Fitting an antibody to the toxin Doc

A surface that mixes oily and charged side chains poses a chemical problem: a binder must cover the nonpolar parts while replacing the water it strips from the polar ones. The site considered here, on the toxin Doc from Actinomycetes, was such a surface, formed by helices and neighboring loops. Every structure and outcome below came from computational prediction, and none was confirmed by experiment.

Target sequence: MHYLTLPQLLNLAERLGAAEVRDYGLLDSALARPQSSVFGQDAYPDVWQKAAALMESLARNHALVDGNKRLSWYATWVFLHLNGHPLDADFDVDEAEAFVLDVCQGALDVPKIAAQLPRFAR

Starting antibody variable domains: VH: QVQLVESGGGVVQPGRSLRLSCAASGFTFDLADMHWVRQAPGKGLEWVAIISFLGAEKYYADSVKGRFTISRDNSKNTLHLQMNSLRAEDTAIYYCARFAIIILEGQNDDDLFVWGQGTTVTVSS VL: QSVLTQPPSVSEAPRQRVTISCSGSSSNIGFNSVNWYQQFPGKAPKLLIYYNNQRASGVSDRFSGSKSGTSASLAISGLQSEDEAYYYCAAFDSSLYGDVFGGGTKLTVL

Predicted structure:
């Protein structure tokens, strides 16, 4: 399992034009969440649940001044790609935007996000 | 072993079109933002266009907006630049370039920011 | 016409030190990291420095970079004749959503 690091996430934010950080601790928290354990057991046991936890935290923690929605989508697919699940080059952009908005608004919890992410995979 | 190889340059008259291609190898193409940068004879480097690794976001310099289209084919590891309505001021060497979005553990620093050798476009009557 | 401002030329004697300045704005150098590229005539640019001060693989420690506010600097110590080239600074610009370059600086080793 390949996890994103803070330098990798900051580099991605820079390339997205979203480099102004409000709270670095919230970025660290989002990056740590996929690796969380509860009483010695993996809190997010599969790659889709790990990706969903990452996406939810980045979308909702407001670590950046601007661009949190965009970062949540791109960082999630970088994580999935590194773990063998590349984004479909022909994904439906309008469906993806609606999905990301639902995540940002808290309309989807981690299990529901995890169920939706494969729809965009190659 | 990272390589970017441009092709498709040539001599054309103003108002004509050319399509440039860039073949990429030795890195994870799907994870790279890809760029076109040009250099007119005796001039400095000028950024032309960027396409995100997801392919949904494309940005252009004002000097080419509306005339040039950047695209990518992640299944073939290729980047393209469609250049329409060419003008004399578009005469340049065109470089394909990458910037790494992610620094993976064990990757060479040389793999982060790579340029091709360039392909020459000449627009003249 | 370049977004980033560099001196058009610098020169210095062998084995001495030279600095090349690069001036930008908050939307580029202020918030984003600076890269430096070396270009010999007829060749493609080559990465020297990334992330303000990190040397690319195989680049001599005679090359160093720094950033302060909206300005960056490339320093070259122990100058050698093979250092004669053009040097470009570059940074991502958040308002243009693209990389911007300096006009380039020609280094002459006297």
């Amino acid at each position: 399992m390949h996890y994103l690091t803070l330098p990798q996430l900051l580099n991605l934010a820079e390339r997205l034009g979203a480099a102004e950080v409000r709270d670095y601790g919230l970025l660290d928290s989002a990056l740590a969440r996929p690796q969380s354990s509860v009483f010695g057991q993996d809190a997010y046991p599969d790659v889709w649940q790990k990706a969903a936890a990452l996406m939810e935290s980045l979308a909702r923690n407001h670590a950046l001044v601007d661009g949190n929605k965009r970062l949540s989508w791109y960082a999630t697919w970088v994580f999935l790609h590194l773990n063998g699940h590349p984004l479909d080059a022909d994904f439906d952009v309008d469906e993806a935007e609606a999905f990301v908005l639902d995540v940002c608004q808290g309309a989807l919890d981690v299990p529901k996000i995890a169920a939706q992410l494969p729809r965009f995979a190659r | 072993q990272v390589q970017l190889v441009e092709s498709g340059g040539g001599v054309v008259q103003p108002g004509r079109s050319l399509r440039l291609s860039c073949a990429a190898s030795g890195f994870t193409f799907d994870l790279a933002d890809m760029h076109w940068v040009r250099q007119a004879p005796g001039k400095g480097l000028e950024w032309v266009a960027i396409i995100s690794f997801l392919g949904a976001e494309k940005y252009y310099a004002d000097s080419v907006k509306g005339r040039f289209t950047i695209s990518r084919d992640n299944s073939k590891n290729t980047l393209h630049l469609q250049m329409n309505s060419l003008r004399a001021e578009d005469t340049a060497i065109y470089y394909c370039a990458r910037f790494a979005i992610i620094i993976l553990e064990g990757q060479n620093d040389d793999d982060l920011f790579v340029w091709g050798q360039g392909t020459t476009v000449t627009v003249s009557s | 016409q370049s977004v980033l401002t560099q001196p058009p030329s610098v020169s210095e004697a062998p084995r001495q030190r030279v600095t090349i300045s690069c001036s930008g704005s908050s939307s580029n150098i202020g918030f984003n990291s600076v890269n430096w590229y070396q270009q010999f005539p007829g060749k493609a640019p080559k990465l020297l420095i990334y992330y303000n001060n990190q040397r690319a693989s195989g680049v001599s420690d005679r090359f160093s970079g720094s950033k302060s506010g909206t300005s960056a600097s490339l320093a070259i110590s122990g100058l050698q004749s093979e250092d004669e080239a053009y040097y470009y600074c570059a940074a991502f610009d958040s308002s243009l959503y693209g990389d911007v370059f300096g006009g380039g600086t020609k280094l002459t080793v006297l």

Residues are numbered sequentially along each chain, not by an antibody scheme, and those marked heavy or light belong to the binder. Each round mutated the incumbent, the best design so far. The starting antibody had no reliably modelled position on the target.

Round 1. Heavy L31T/E57L and light S33K/Y97E altered four binding loops at residues with no dependable contacts. The set was predicted to be harmful and was dropped. The variant had no settled placement either, so contacts could not explain the loss.

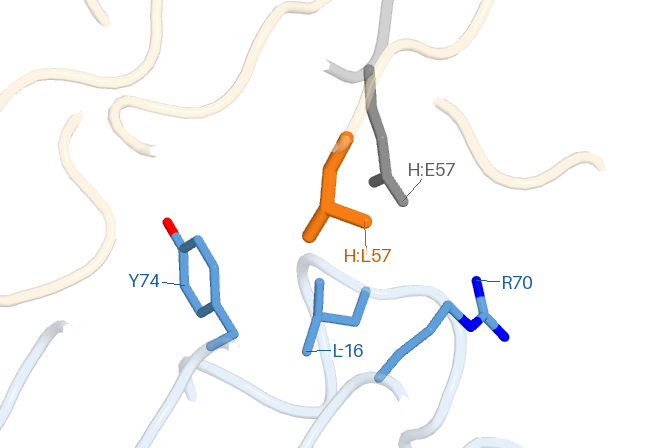
Heavy E57L near target L16, R70 and Y74, with the old side chain gray, the new one orange and target residues blue. Throughout, dashed lines are the polar contacts of just the one model drawn; the discussion ignores those that don't recur across predictions.

Round 2. Heavy F53L/E57V removed a ring and a charge from CDR-H2, where neither had an assignable partner. This pair was computed to be unfavorable. The binding geometry remained uncertain, and the starting design was kept.

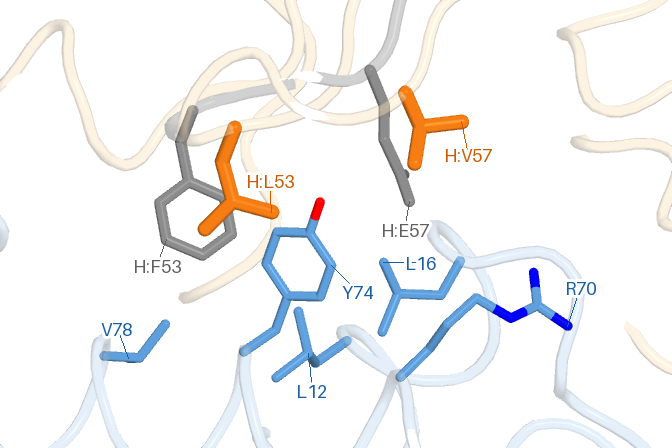
Heavy F53L/E57V with target L12, L16, R70, Y74 and V78.

Round 3. Heavy L31V shortened a CDR-H1 side chain whose contacts were unknown. The variant was expected to be a weaker binder and was discarded. Valine was thus a poorer choice than leucine here, though no trustworthy structure showed why.

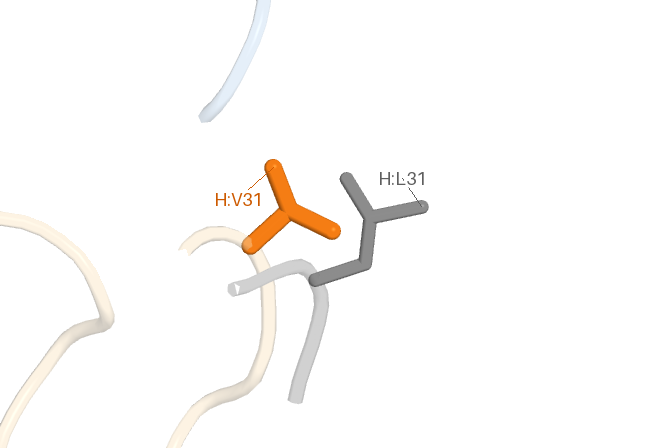
Heavy L31V, with the old binder overlaid on the new pose and no target residue near enough to draw.

Round 4. Heavy Y59F and light S33G each took away a hydroxyl, in CDR-H2 and CDR-L1 respectively, from residues with no established partners. Together they were predicted to be harmful. The complex was still too uncertain to interpret, and the incumbent stayed.

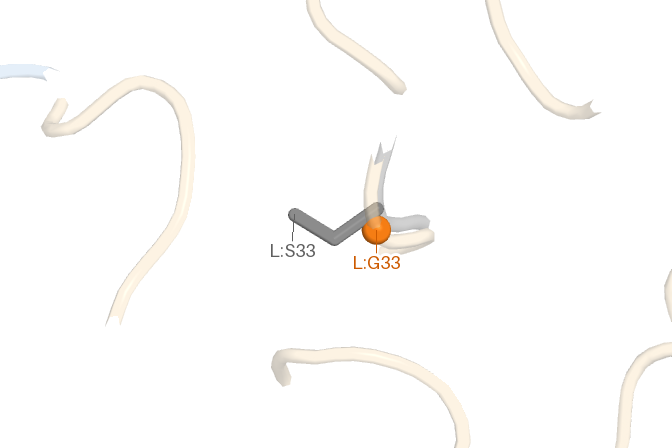
Light S33G, with the old binder superimposed on the new pose and no target residue within drawing range.

Round 5. Heavy I101V trimmed CDR-H3 by one carbon, and light F31Y added a hydroxyl to CDR-L1; neither old residue had a defined contact. The pair was computed to be favorable and became the incumbent. A credible interface now appeared, with heavy V101 lying against target L12 and hydrogen bonding through its backbone to target N11, while light Y31 rested on target E20. A better fit beside the helix or a more polar ring beside the glutamate could have been responsible.

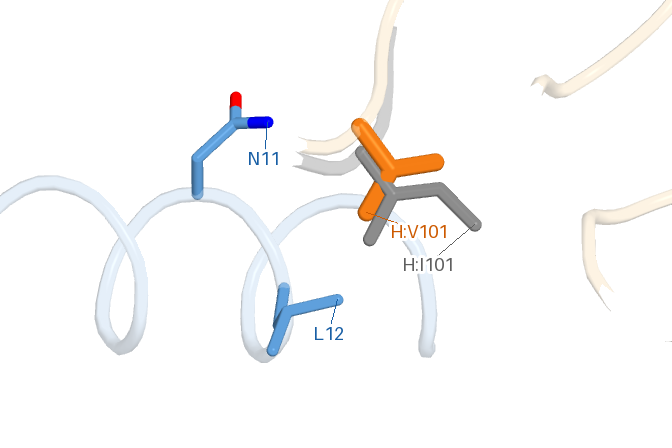
Heavy I101V with target N11 and L12.

Round 6. Heavy D33E lengthened a CDR-H1 acid that formed a salt bridge with target R15. This single mutation was predicted to be helpful and was carried forward. The glutamate kept the bridge and also lay along the arginine. Heavy H35 lost its hydrogen bond to that arginine, but heavy L54, heavy I102 and light F92 gained contact with target W77, L12 and G17, respectively. The extra methylene probably let the charges pair while the surrounding loops settled more closely.

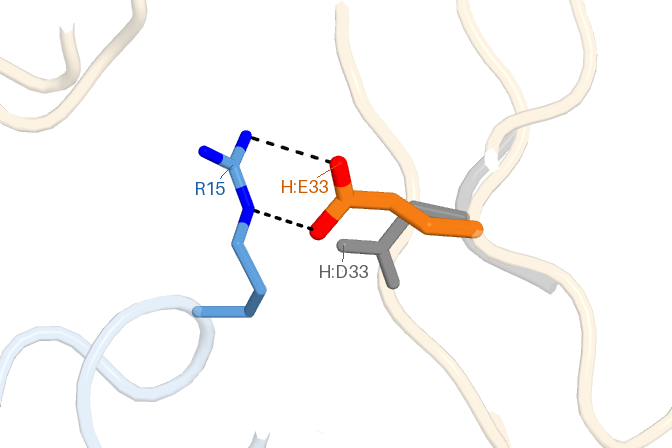
Heavy D33E with target R15.

Round 7. Heavy V101K and light S33D put charges at two interface positions. The valine had touched target L12 and N11, and the serine had hydrogen bonded to target E14, partly through its backbone. The result was expected to be a much weaker binder and was rejected. The model could no longer place the antibody reliably. Lysine may have been ill suited to a leucine neighbor, and aspartate may have repelled the glutamate, but their effects were not separated.

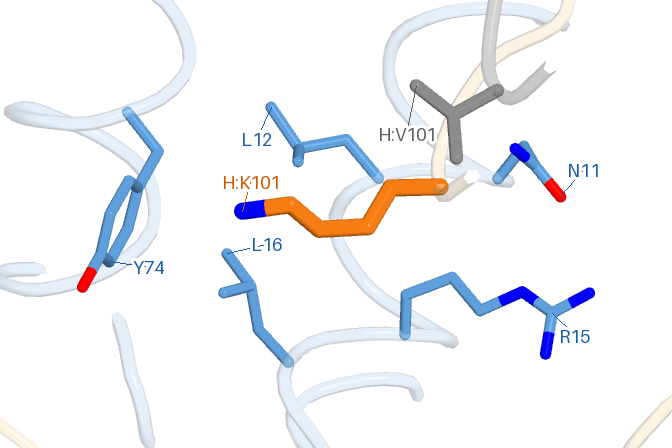
Heavy V101K with target N11, L12, R15, L16 and Y74.

Round 8. Heavy F29D and light Y97E replaced aromatic residues in CDR-H1 and CDR-L3, neither in consistent contact with the target. The combination was computed to be favorable, and both were kept. Heavy D29 took over a contact with target H81 from heavy D30, while light E97 found no regular partner. This small exchange did not clearly account for the gain.

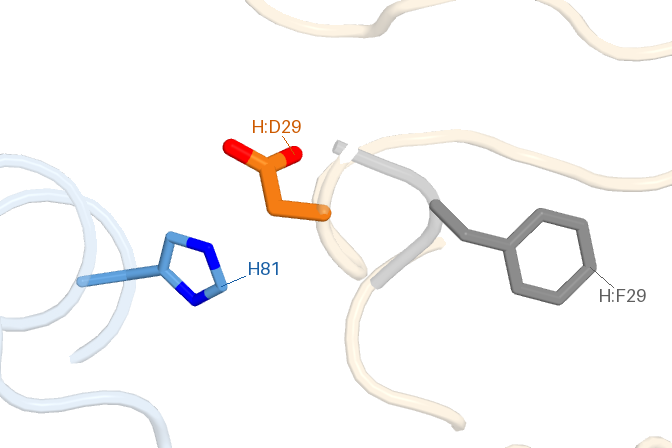
Heavy F29D with target H81.

Round 9. Heavy D29N/L54F/A56H came with light N32I. On the target, heavy D29 had touched H81, heavy L54 had met Y74 and W77, heavy A56 had met Y74, and light N32 had grazed E14 and A19. The set was predicted to be harmless but no improvement, so the incumbent remained. Heavy F54 extended to target L87, heavy H56 shifted to target A89 and F91, and light I32 leaned on target E14. Heavy N29 let go, however, and heavy D30 lost a salt bridge to target R122 while gaining a hydrogen bond to target H81. Gains and losses may have cancelled.

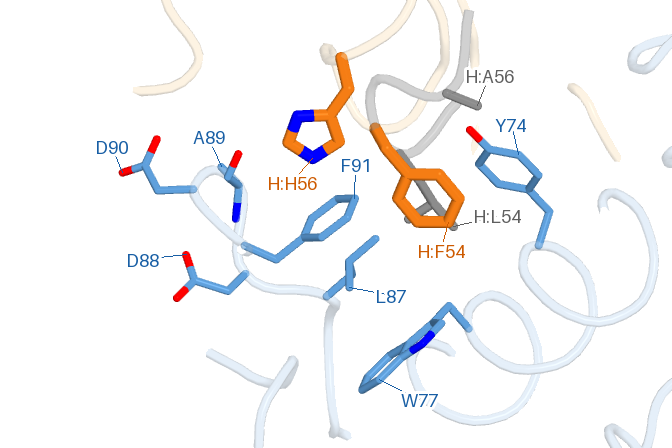
Heavy L54F/A56H with target Y74, W77, L87, D88, A89, D90 and F91.

Round 10. Heavy Y59F/V101I changed a tyrosine that skimmed target R15, L16 and R70, and the valine beside target N11 and L12. The pair was computed to be unfavorable and was set aside. Heavy I101 kept the valine's contacts and added target R15, while heavy F59 only brushed target R70. More contact was evidently no guarantee: the isoleucine may have crowded the helix, or the missing hydroxyl may have mattered near the arginines.

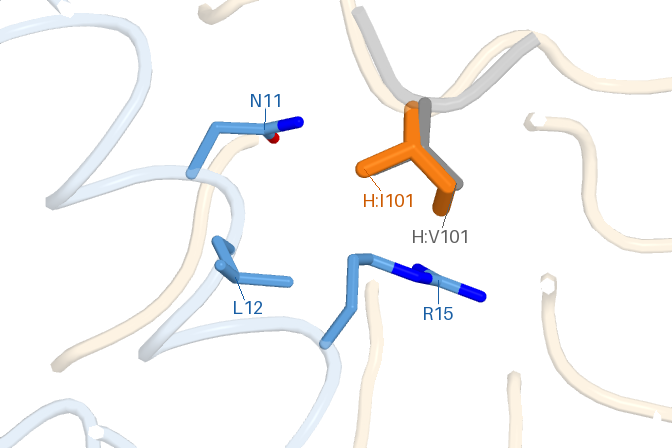
Heavy V101I with target N11, L12 and R15.

Round 11. Heavy F53L and light F92H replaced one ring that spanned target L12, L16, Y74 and V78 and another that sat on target G17. The predicted effect was neutral, leaving the incumbent in place. Heavy L53 retained only target Y74 and V78, and light H92 moved to target R15. Heavy S52 and E57 gained hydrogen bonds to target Y74, perhaps offsetting the lost nonpolar contacts, which included those of heavy I102 with target L12 and L82.

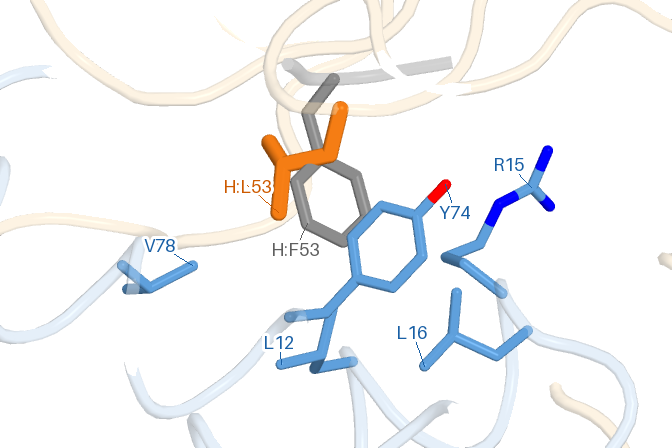
Heavy F53L with target L12, R15, L16, Y74 and V78.

Round 12. Heavy S52T/F53L/A56I reshaped CDR-H2. The serine had no regular partner, the phenylalanine covered target L12, L16, Y74 and V78, and the alanine touched only target Y74. This variant was expected to be a stronger binder and became the incumbent. Heavy I56 nestled among target W73, Y74, L87 and F91, heavy T52 and E57 hydrogen bonded to target Y74, and heavy L54 reached target V78 and H81. The smaller footprint of heavy L53 and similar hydrogen bonds had appeared in round 11 without benefit, so filling the hydrophobic patch with isoleucine was a plausible, though unisolated, cause.

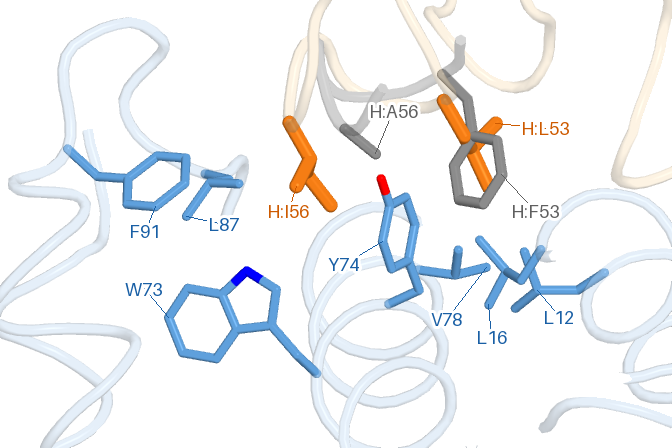
Heavy F53L/A56I with target L12, L16, W73, Y74, V78, L87 and F91.

Round 13. Heavy I56V shortened the side chain among target W73, Y74, L87 and F91, and light N32H replaced an asparagine resting on target E14. The pair was predicted to be very harmful and was not kept. Heavy V56 no longer reached target W73 or L87, light H32 shifted to target G17, and heavy V101 lost its backbone hydrogen bond to target N11. An underfilled patch, a displaced loop or both could explain the drop.

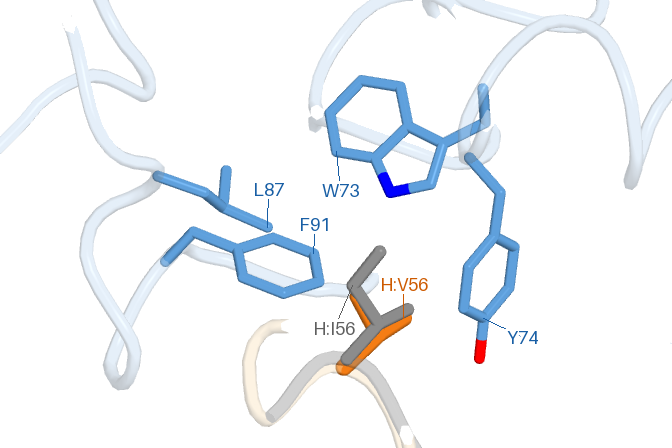
Heavy I56V with target W73, Y74, L87 and F91.

Round 14. Heavy L31F/L54F/A100V enlarged three nonpolar residues, and light E97Y restored the original tyrosine. On the target, heavy L31 had touched H81 and L82, heavy L54 had covered W77, V78 and H81, and heavy A100 had grazed N11; light E97 had no steady partner. The set was computed to be favorable and was adopted. Heavy F31 added target V78, which heavy L53 gave up, and heavy F54 kept the leucine's partners. Heavy V100 and light Y97 made only glancing contact. The rings may have covered this helix face more fully, although heavy L54F had brought no net gain alongside other mutations in round 9.

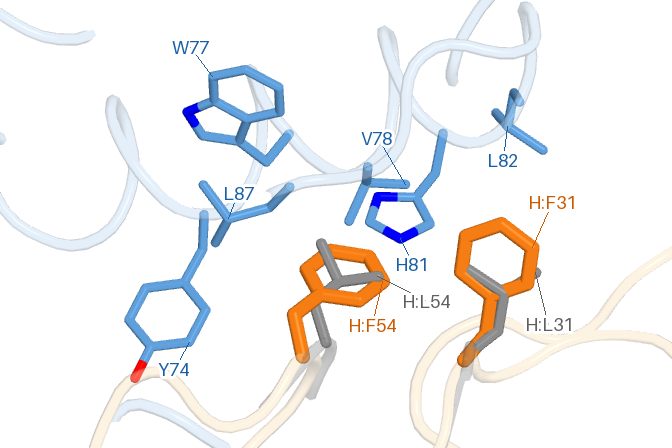
Heavy L31F/L54F with target Y74, W77, V78, H81, L82 and L87.

Round 15. Heavy D29F/F54L/I56F/I103Y rearranged bulk across the heavy chain's loops. Heavy D29 by then had no consistent contact, heavy F54 covered target W77, V78 and H81, heavy I56 filled its patch, and the heavy I103 backbone hydrogen bonded to target Q8. The variant was expected to be a far weaker binder and was rejected. Heavy Y103 kept the backbone bond and heavy F29 found no partner. Heavy L54 lost target W77, heavy F56 lost target W73 and F91, and heavy T52 and L53 both parted from target Y74. A rigid ring at heavy 56 may have fitted poorly and pushed CDR-H2 away.

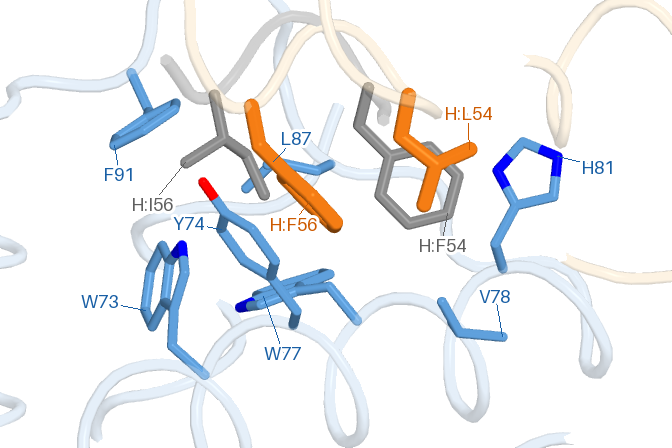
Heavy F54L/I56F with target W73, Y74, W77, V78, H81, L87 and F91.

The best design came from round 14 and carried heavy F29D/L31F/D33E/S52T/F53L/L54F/A56I/A100V/I101V and light F31Y. It had a confidently modelled interface and was expected to be a much stronger binder than the start.

Final sequence: VH: QVQLVESGGGVVQPGRSLRLSCAASGFTDDFAEMHWVRQAPGKGLEWVAIITLFGIEKYYADSVKGRFTISRDNSKNTLHLQMNSLRAEDTAIYYCARFVVIILEGQNDDDLFVWGQGTTVTVSS VL: QSVLTQPPSVSEAPRQRVTISCSGSSSNIGYNSVNWYQQFPGKAPKLLIYYNNQRASGVSDRFSGSKSGTSASLAISGLQSEDEAYYYCAAFDSSLYGDVFGGGTKLTVL

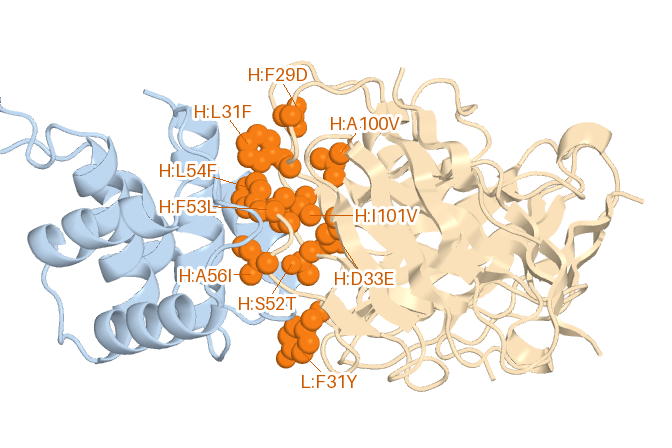
The whole final complex, with the target pale blue, the binder pale orange and side chains that differ from the start as orange spheres.

The predictions favored close-fitting nonpolar side chains on the target's aromatic face: isoleucine at heavy 56 among W73, Y74, L87 and F91, and phenylalanines at heavy 31 and 54 over W77, V78, H81 and L82. Heavy L53 lay against target Y74, with heavy T52 and E57 supplying hydrogen bonds to it.

The polar regions favored complementary partners. Target R15 paired with light D99 and heavy E33, where glutamate over aspartate was the only gain traced to a single mutation. Target R70 met the charge of heavy E57 and a hydrogen bond from heavy Y59, while target E14, E20 and N11 hydrogen bonded to the hydroxyl-bearing light S33, Y31 and Y51. Between these regions, a compact valine at heavy 101 sat against target L12 and R15, and the CDR-H3 backbone bonded to target Q8 and N11.

The predictions argued against shrinking heavy 31 and, less surely because the mutations came in groups, against valine or phenylalanine at heavy 56, lysine or isoleucine at heavy 101, loss of the heavy Y59 hydroxyl, and an acid facing target E14.